Designing a minibinder for a Verrucomicrobiaceae N-acetyltransferase

The target is an N-acetyltransferase from Verrucomicrobiaceae: MSLGLPSFPVTLLRQWREEDLEAFTEMNADPEVMRFFPRVLTAEESRVSLQRLREGIDQRGWGLWAVQVEGELAGFTGLAEPRFIAPFTPCVEIGWRLRRAFWGRGIAHAAALQAMNHAFDVLRLEELVSFTAAGNDRSRKLMERLGFTRDPQEDFLHPSLPEGHPLRLHVLYRKRRKEWVVETSTARESERLMERGLQSAASRAQSRER

The starting binder is: MSLFEKFYKKKWSKFYDSPEMTEKDRRKMRTMRVMANVYMRVLAEMKENGTASPEDQKELFKVFLEKYDEVMKKLD

The two are predicted to dock like this:
């Protein structure tokens, strides 16, 4: 009874549902999930947060989407505008948070690529940023695997955290649309080639079953 | 474990376990994932339509591998 093998990360980014609240609340109350955020959330804070995330997507058509894997809420991934002032704001950031059970399976990576597709190909943003507490090695590694790069001169003290806070030092990563376009051009062509080939095979199967 | 799942697990661990990723590696990984997503979507549609016998699934996977190998060779 092992499900420790990496599952294929068929991930769906979607609008939030009321039934997501229980899993979302549990995720935000988990100290390991929230290790690099200032504190865990109460149930009421999670309820308010979920409502804001849902409304944001309704208003803009984008935001921090619910990540669904095999019918379950796995967490969130998506785009946001930071609410604080820093030398790099205003900007659009990409971020993620997954329930602990869904770590190590490539799910955040798969979801982040879909969010990046929305940002660069649909919204045509020229740049995305991603930032995290300097000690958050898991998120930094993901940013790097997604092709974001860091300039150490842009490390910053998060303005919403008080002086001396252990998480105050943050690192800033950037990804430009021109880099994305180069990296994705072959993937788009390959997706179309695969769609044509597999749809043809599916049509043959349908004819045989008749 | 299906043939596709065995294939995906093998390819996924090649990228996930790598300590270093070049731009070429990122292109290959992204390309693998979009093609795999297409496979999963088409298979789900076939199951919904009742056209996913074991033989149909084998044929679908055979076509997937053919196109996958063609594309990945070009990325080398």
């Amino acid at each position: 009874m092992s499900l420790g093998l990496p599952s294929f990360p068929v991930t769906l980014l979607r609008q939030w549902r009321e039934e997501d609240l229980e899993a979302f609340t549990e995720m935000n109350a988990d100290p390991e999930v929230m290790r690099f955020f200032p504190r865990v959330l109460t149930a009421e804070e999670s309820r308010v947060s979920l409502q804001r995330l849902r409304e944001g997507i309704d208003q803009r058509g984008w935001g921090l989407w619910a990540v669904q894997v095999e019918g379950e809420l796995a967490g969130f991934t998506g785009l946001a505008e930071p609410r604080f002032i820093a030398p790099f704001t205003p900007c659009v950031e990409i971020g993620w948070r997954l329930r602990r059970a869904f770590w190590g399976r490539g799910i955040a990576h798969a979801a982040a690529l879909q969010a990046m597709n929305h940002a660069f190909d649909v919204l045509r943003l020229e740049e995305l940023v991603s930032f995290t507490a300097a000690g958050n090695d898991r998120s930094r590694k993901l940013m790097e695997r997604l092709g974001f790069t860091r300039d150490p001169q842009e490390d910053f003290l998060h303005p919403s955290l008080p002086e001396g806070h252990p998480l105050r030092l943050h690192v800033l990563y950037r990804k430009r649309r021109k880099e994305w376009v180069v990296e994705t051009s072959t993937a788009r062509e390959s997706e179309r080639l695969m769609e044509r080939g597999l749809q043809s095979a599916a049509s043959r199967a349908q004819s045989r079953e008749r | 474990m299906s043939l596709f799942e065995k294939f995906y697990k093998k390819k996924w661990s090649k990228f996930y376990d790598s300590p270093e990723m070049t731009e070429k590696d990122r292109r290959k990984m992204r390309t693998m994932r979009v093609m795999a997503n297409v496979y999963m979507r088409v298979l789900a549609e076939m199951k919904e339509n009742g056209t996913a016998s074991p033989e149909d699934q084998k044929e679908l996977f055979k076509v997937f591998l053919e196109k996958y190998d063609e594309v990945m060779k070009k990325l080398d």

All structures and binding effects here are computed estimates, which only experiments could confirm.

Problem: The starting binder is the first working design. What do F4H and F15W in its first helix do?

Solution: The pair is expected to reduce affinity. Binder F4 rests against target F8, whereas histidine finds no lasting partner, and position 15 has none before or after. Binder Y16 also loses its backbone hydrogen bond to target R145, suggesting that the first helix sits less securely.

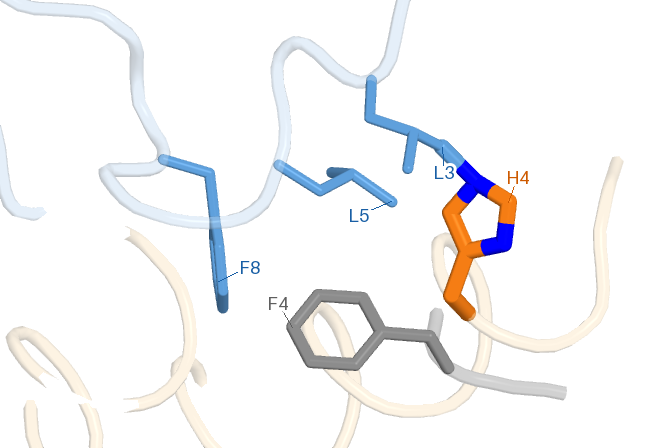
F4H beside target L3, L5 and F8, with the old side chain gray, the new one orange and target residues blue. Dashes in these pictures mark polar contacts in a single prediction; the text counts only contacts that most of the models share.

Problem: How does the binder respond to V34L and V38I in its second helix?

Solution: This mutant ranks lower. Binder I38 keeps valine's contacts with target M194 and E195 and adds E191, but L34 only grazes target A187, where V34 fits closely. The extra bulk may disturb the fit between helices.

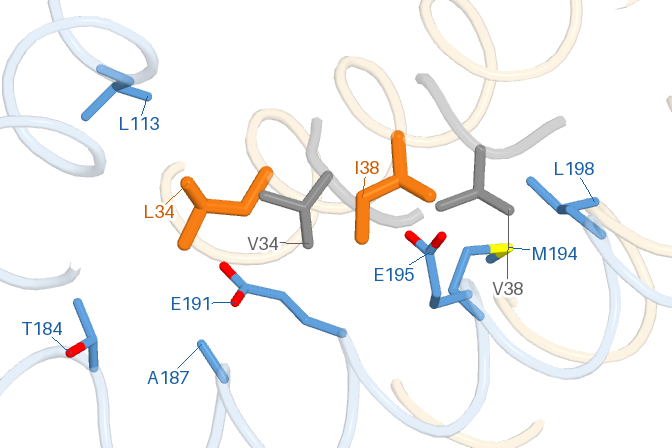
V34L and V38I near target A187, E191, M194 and E195.

Problem: What happens with A36L and V38A in the same helix?

Solution: The combination is computed to be unfavorable. Binder position 36 loses target F8 despite its larger side chain, while A38 keeps target E195 but no longer reaches M194. A new salt bridge from binder R41 to target E191 apparently cannot repay the lost nonpolar packing.

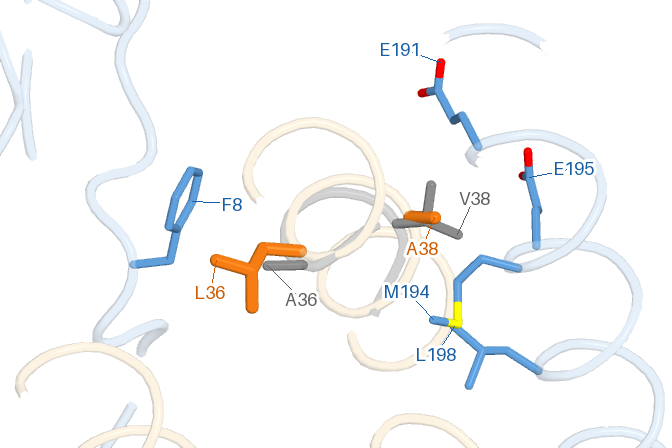
A36L and V38A with target F8, M194 and E195.

Problem: How do R26W in the second helix and L60E in the third fare?

Solution: This mutant is expected to be a much weaker binder. In the working design, R26 forms a salt bridge with target E183 and L60 lies against target L198. The mutant cannot be placed reliably, so its contacts are unknown. Tryptophan cannot make that bridge, and glutamate would bring charge to a nonpolar patch.

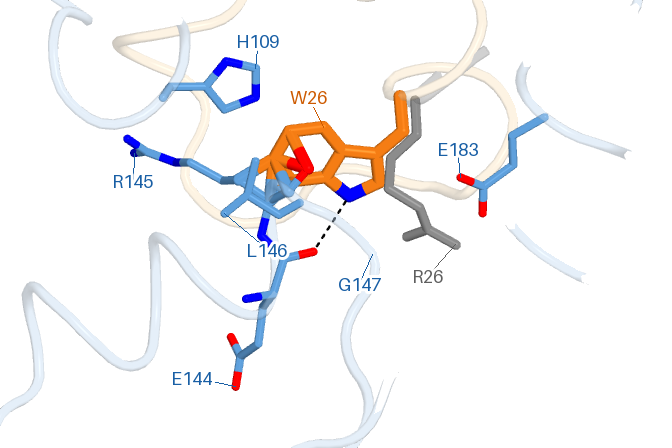
R26W among target L146, G147 and E183.

Problem: What follows from M35R in the second helix with D56V and K67L in the third?

Solution: The mutant ranks far lower and has no dependable bound structure. Beforehand, binder M35 and K67 both touch target M194, and D56 pairs with target R208. Burying arginine beside methionine could be costly, as could losing the salt bridge, but the effects cannot be separated.

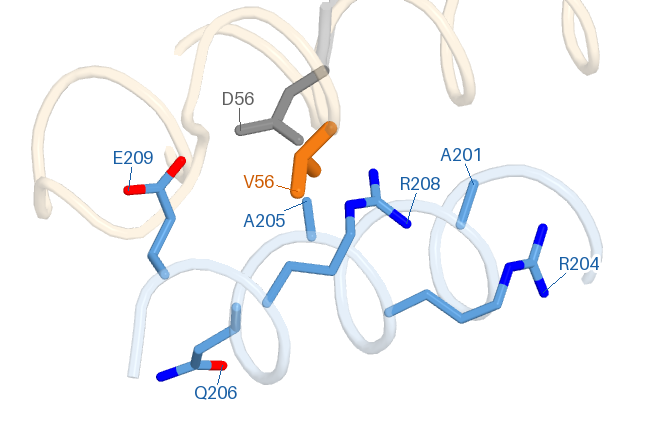
D56V near target A205, R208 and E209, with the mutant laid onto the working design's pose.

Problem: What is the effect of Y8E and Y39E?

Solution: They are expected to reduce affinity sharply. Binder Y8, in the first helix, covers target F8 and P9, while Y39, in the second, meets target L198. The mutant's placement is uncertain, but glutamates are probably poor replacements for aromatic rings on these nonpolar surfaces.

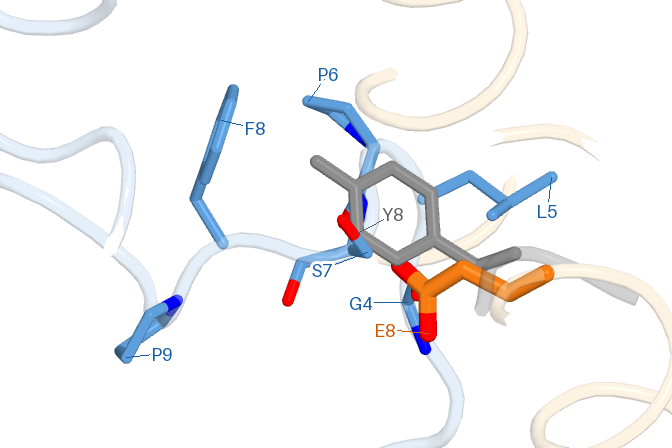
Y8E beside target S7, F8 and P9.

Problem: Where do F4G and F15E leave the binder?

Solution: It ranks lower. Glycine has no side chain to offer target F8, and binder E15 makes no stable contact. Binder W12 loses target G106, and Y16 and M21 lose their interactions with target R145. Glycine's flexibility may also loosen the first helix.

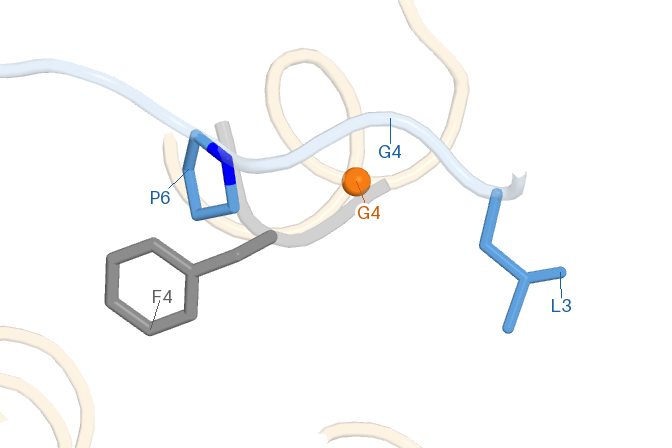
F4G near target L3, G4 and P6, with the old binder laid onto the new pose.

Problem: What comes of T31L in the second helix and T51H in the following loop?

Solution: Predicted affinity is about the same, so neither is kept. Binder L31 settles against target T186 and A187, which threonine only brushes. H51 retains target Q206 but gives up A205 and E209, so gains and losses may cancel.

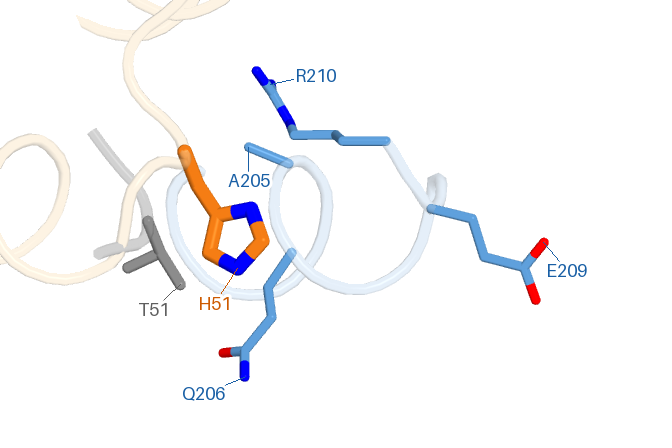
T51H beside target A205, Q206 and E209.

Problem: How does a mutant with K9F in the first helix and R30E and T31S in the second compare?

Solution: It ranks level with the working design, which stays. Binder F9 gains contact with target F8, and S31 hydrogen bonds to target S190. E30 keeps target A187 but loses T184 and arginine's salt bridge to E183, perhaps offsetting those gains.

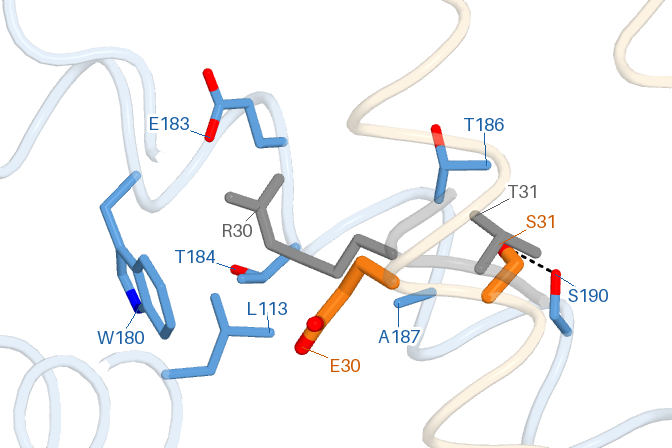
R30E and T31S with target E183, T184, A187 and S190.

Problem: What do N37F and E45R in the second helix do?

Solution: They are computed to be unfavorable. Binder position 37 moves from skimming target F8 to lying against Q114, and position 45 trades a hydrogen bond with target Q199 for salt bridges with E191 and E195. However, the binder shifts, and its Y16 loses the backbone bond to target R145. Attractive local contacts may cost more elsewhere than they return.

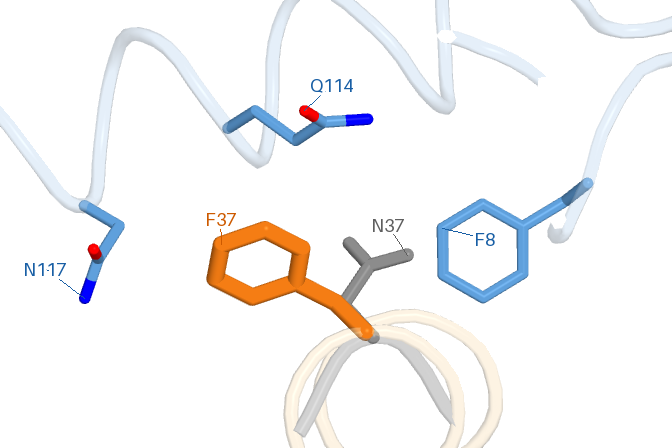
N37F near target F8, Q114 and N117, with the old binder laid onto the new pose.

Problem: What results from S18L in the first loop and M29E in the second helix?

Solution: The pair is expected to enhance affinity greatly and enters the working design. Binder S18 only grazes target R145, whereas L18 makes a backbone hydrogen bond to it, as F15 now does too. E29 touches target H109 more lightly than methionine does. A better seating around R145 may explain the gain, though neither substitution is tested alone.

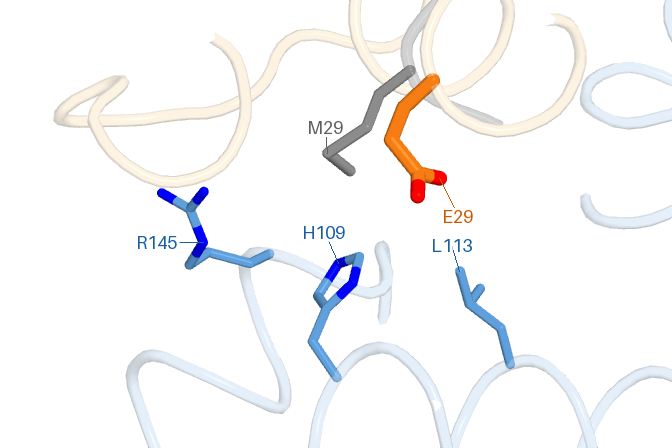
M29E among target H109, L113 and R145.

Problem: How does this working design take Y16E, E29V and N37M?

Solution: The mutant ranks far lower. At the end of the binder's first helix, E16 loses tyrosine's backbone bond to target R145, a plausible source of the penalty. In the second helix, V29 stays only marginally in touch with target H109, and position 37 has no regular partner either way.

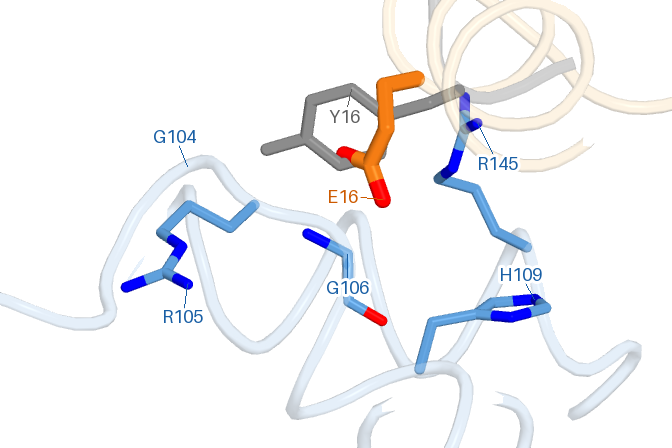
Y16E beside target R105, G106 and R145.

Problem: What about E23K and R26I, early in the second helix?

Solution: They are computed to be roughly neutral and are not carried forward. Binder K23 removes a negative charge near target E183. I26 still touches E183 but loses the salt bridge and the contacts with target L146 and G147, while removing a positive charge near target K175. Less repulsion may balance less attraction.

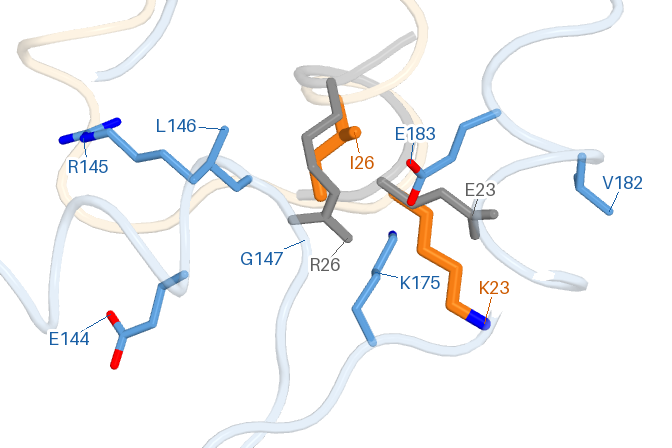
E23K and R26I with target L146, G147, K175 and E183.

Problem: How do R30Q in the second helix and K67Y in the third affect binding?

Solution: This mutant is expected to be a stronger binder and becomes the working design. Binder Y67 spreads across target L193, M194 and G197, where lysine meets only M194, so a broad ring seems to suit this nonpolar face. Q30 exchanges target L113 and the E183 salt bridge for W180 and T184, and binder E29 gains a hydrogen bond to target H109. Either substitution could be responsible.

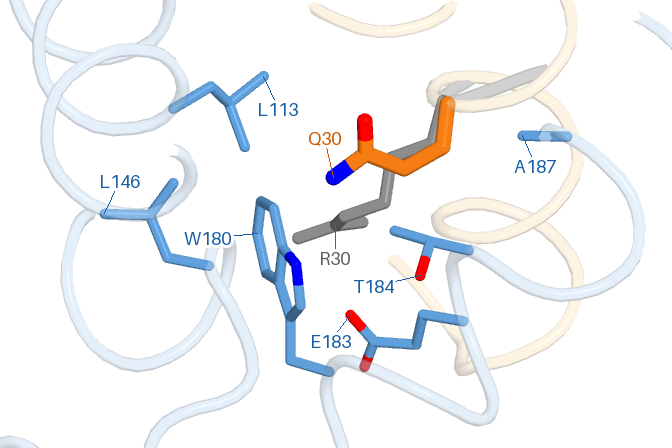
R30Q among target L113, W180, E183 and T184.

Problem: What is predicted for D17K in the first helix and L60R in the third?

Solution: The pair is computed to be strongly unfavorable. Binder K17, like aspartate, hardly meets target R145. R60 keeps target L198 and adds A201 and A202, but binder E45, M46 and T51 lose target Q199, A202 and A205, respectively. A long, charged side chain on this nonpolar strip may displace its neighbors.

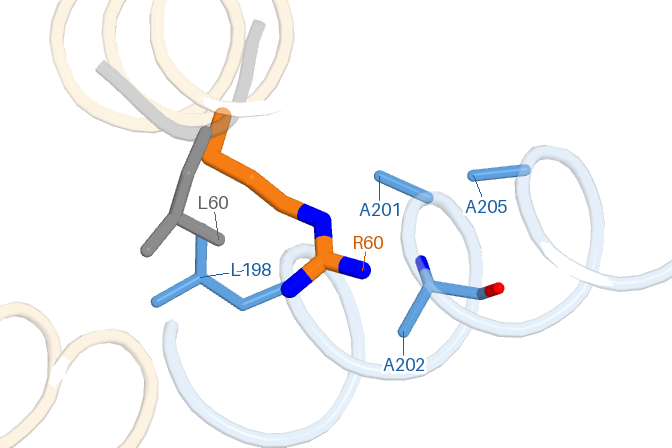
L60R against target L198, A201 and A202.

Problem: What happens when Y16L, T31S and D56N alter all three helices?

Solution: The mutant ranks higher, and all three join the working design. Binder L16 keeps target G106 and the backbone bond to R145, gaining H109 while giving up G104, R105 and a hydrogen bond to G106. S31 again bonds to target S190. N56 replaces a salt bridge to target R208 with hydrogen bonds to R208 and E209, plausibly because a neutral amide can sit beside either charge. Their separate contributions are unknown.

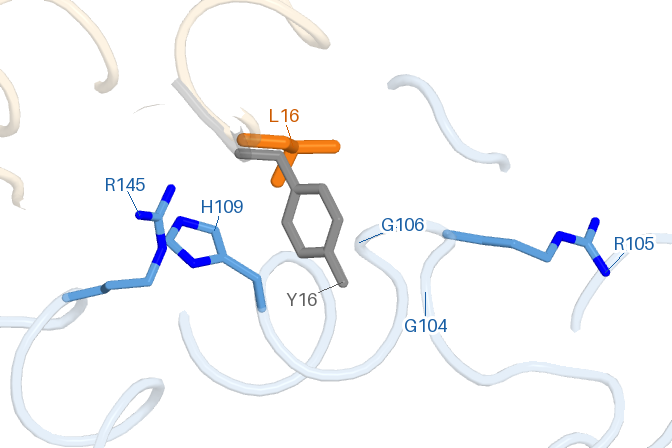
Y16L beside target G106, H109 and R145.

Problem: What do L16H, L18Q and V38H do together?

Solution: They are expected to reduce affinity greatly, and no trustworthy bound arrangement emerges. In the working design, L16 and L18 make backbone bonds to target R145, and V38 lies against target M194 and E195. More polar side chains may unsettle the first loop, the helix packing or both.

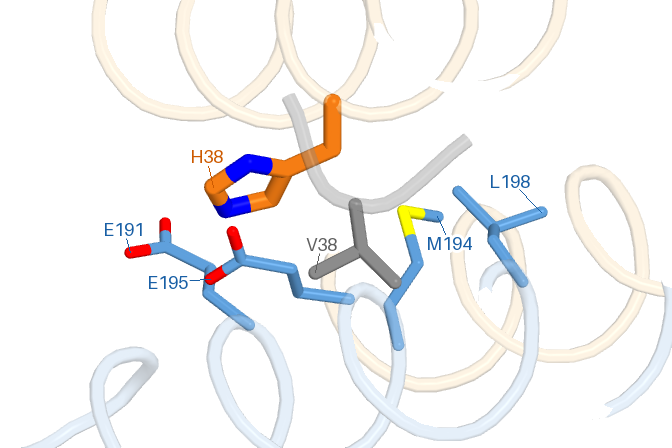
V38H among target E191, M194, E195 and L198.

Problem: How do R27I, E29K and E48M along the second helix fare?

Solution: This mutant is expected to be a far weaker binder. Binder I27 keeps target E183 and adds T186, while position 48 remains without a partner. K29 still touches target H109 but loses the hydrogen bond, and binder F15 loses its backbone bond to target R145. Reversing the charge near these target residues may be the cause.

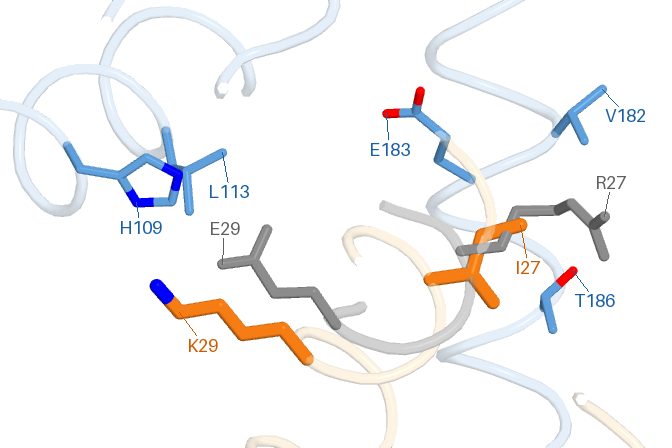
R27I and E29K with target H109, E183 and T186.

The best design overall carries Y16L, S18L, M29E, R30Q, T31S, D56N and K67Y. It ranks far higher than the start, and its interface is predicted with confidence.

Its sequence is: MSLFEKFYKKKWSKFLDLPEMTEKDRRKEQSMRVMANVYMRVLAEMKENGTASPENQKELFKVFLEYYDEVMKKLD

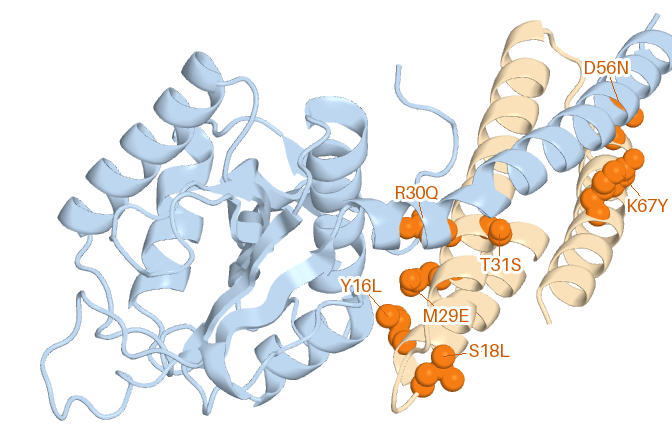
The final complex, with the target pale blue, the binder pale orange and side chains that differ from the start as orange spheres.

The predictions favor a binder that holds target R145 through backbone hydrogen bonds from positions 15, 16 and 18, with leucines at 16 and 18 and glutamate at 29 beside target H109. Aromatic binder residues Y8 and W12 cover the region around target F8. Along the target helix from L193 to A202, the favored binder surface is largely nonpolar: M35, V38, Y39, V42, M46, L60, V63, F64 and Y67. Neutral polar side chains suit the flanks, with binder Q30 at target T184, S31 at target S190 and N56 at target R208 and E209, while binder R41 and E59 keep salt bridges to target E195 and R204.

The predictions disfavor mutants that put charge at binder positions 8, 16, 35, 39 or 60, replace V38, change E29 to lysine or valine, or loosen the hold on target R145. Because every substitution comes with others, these preferences are firmer for the combinations than for any single residue.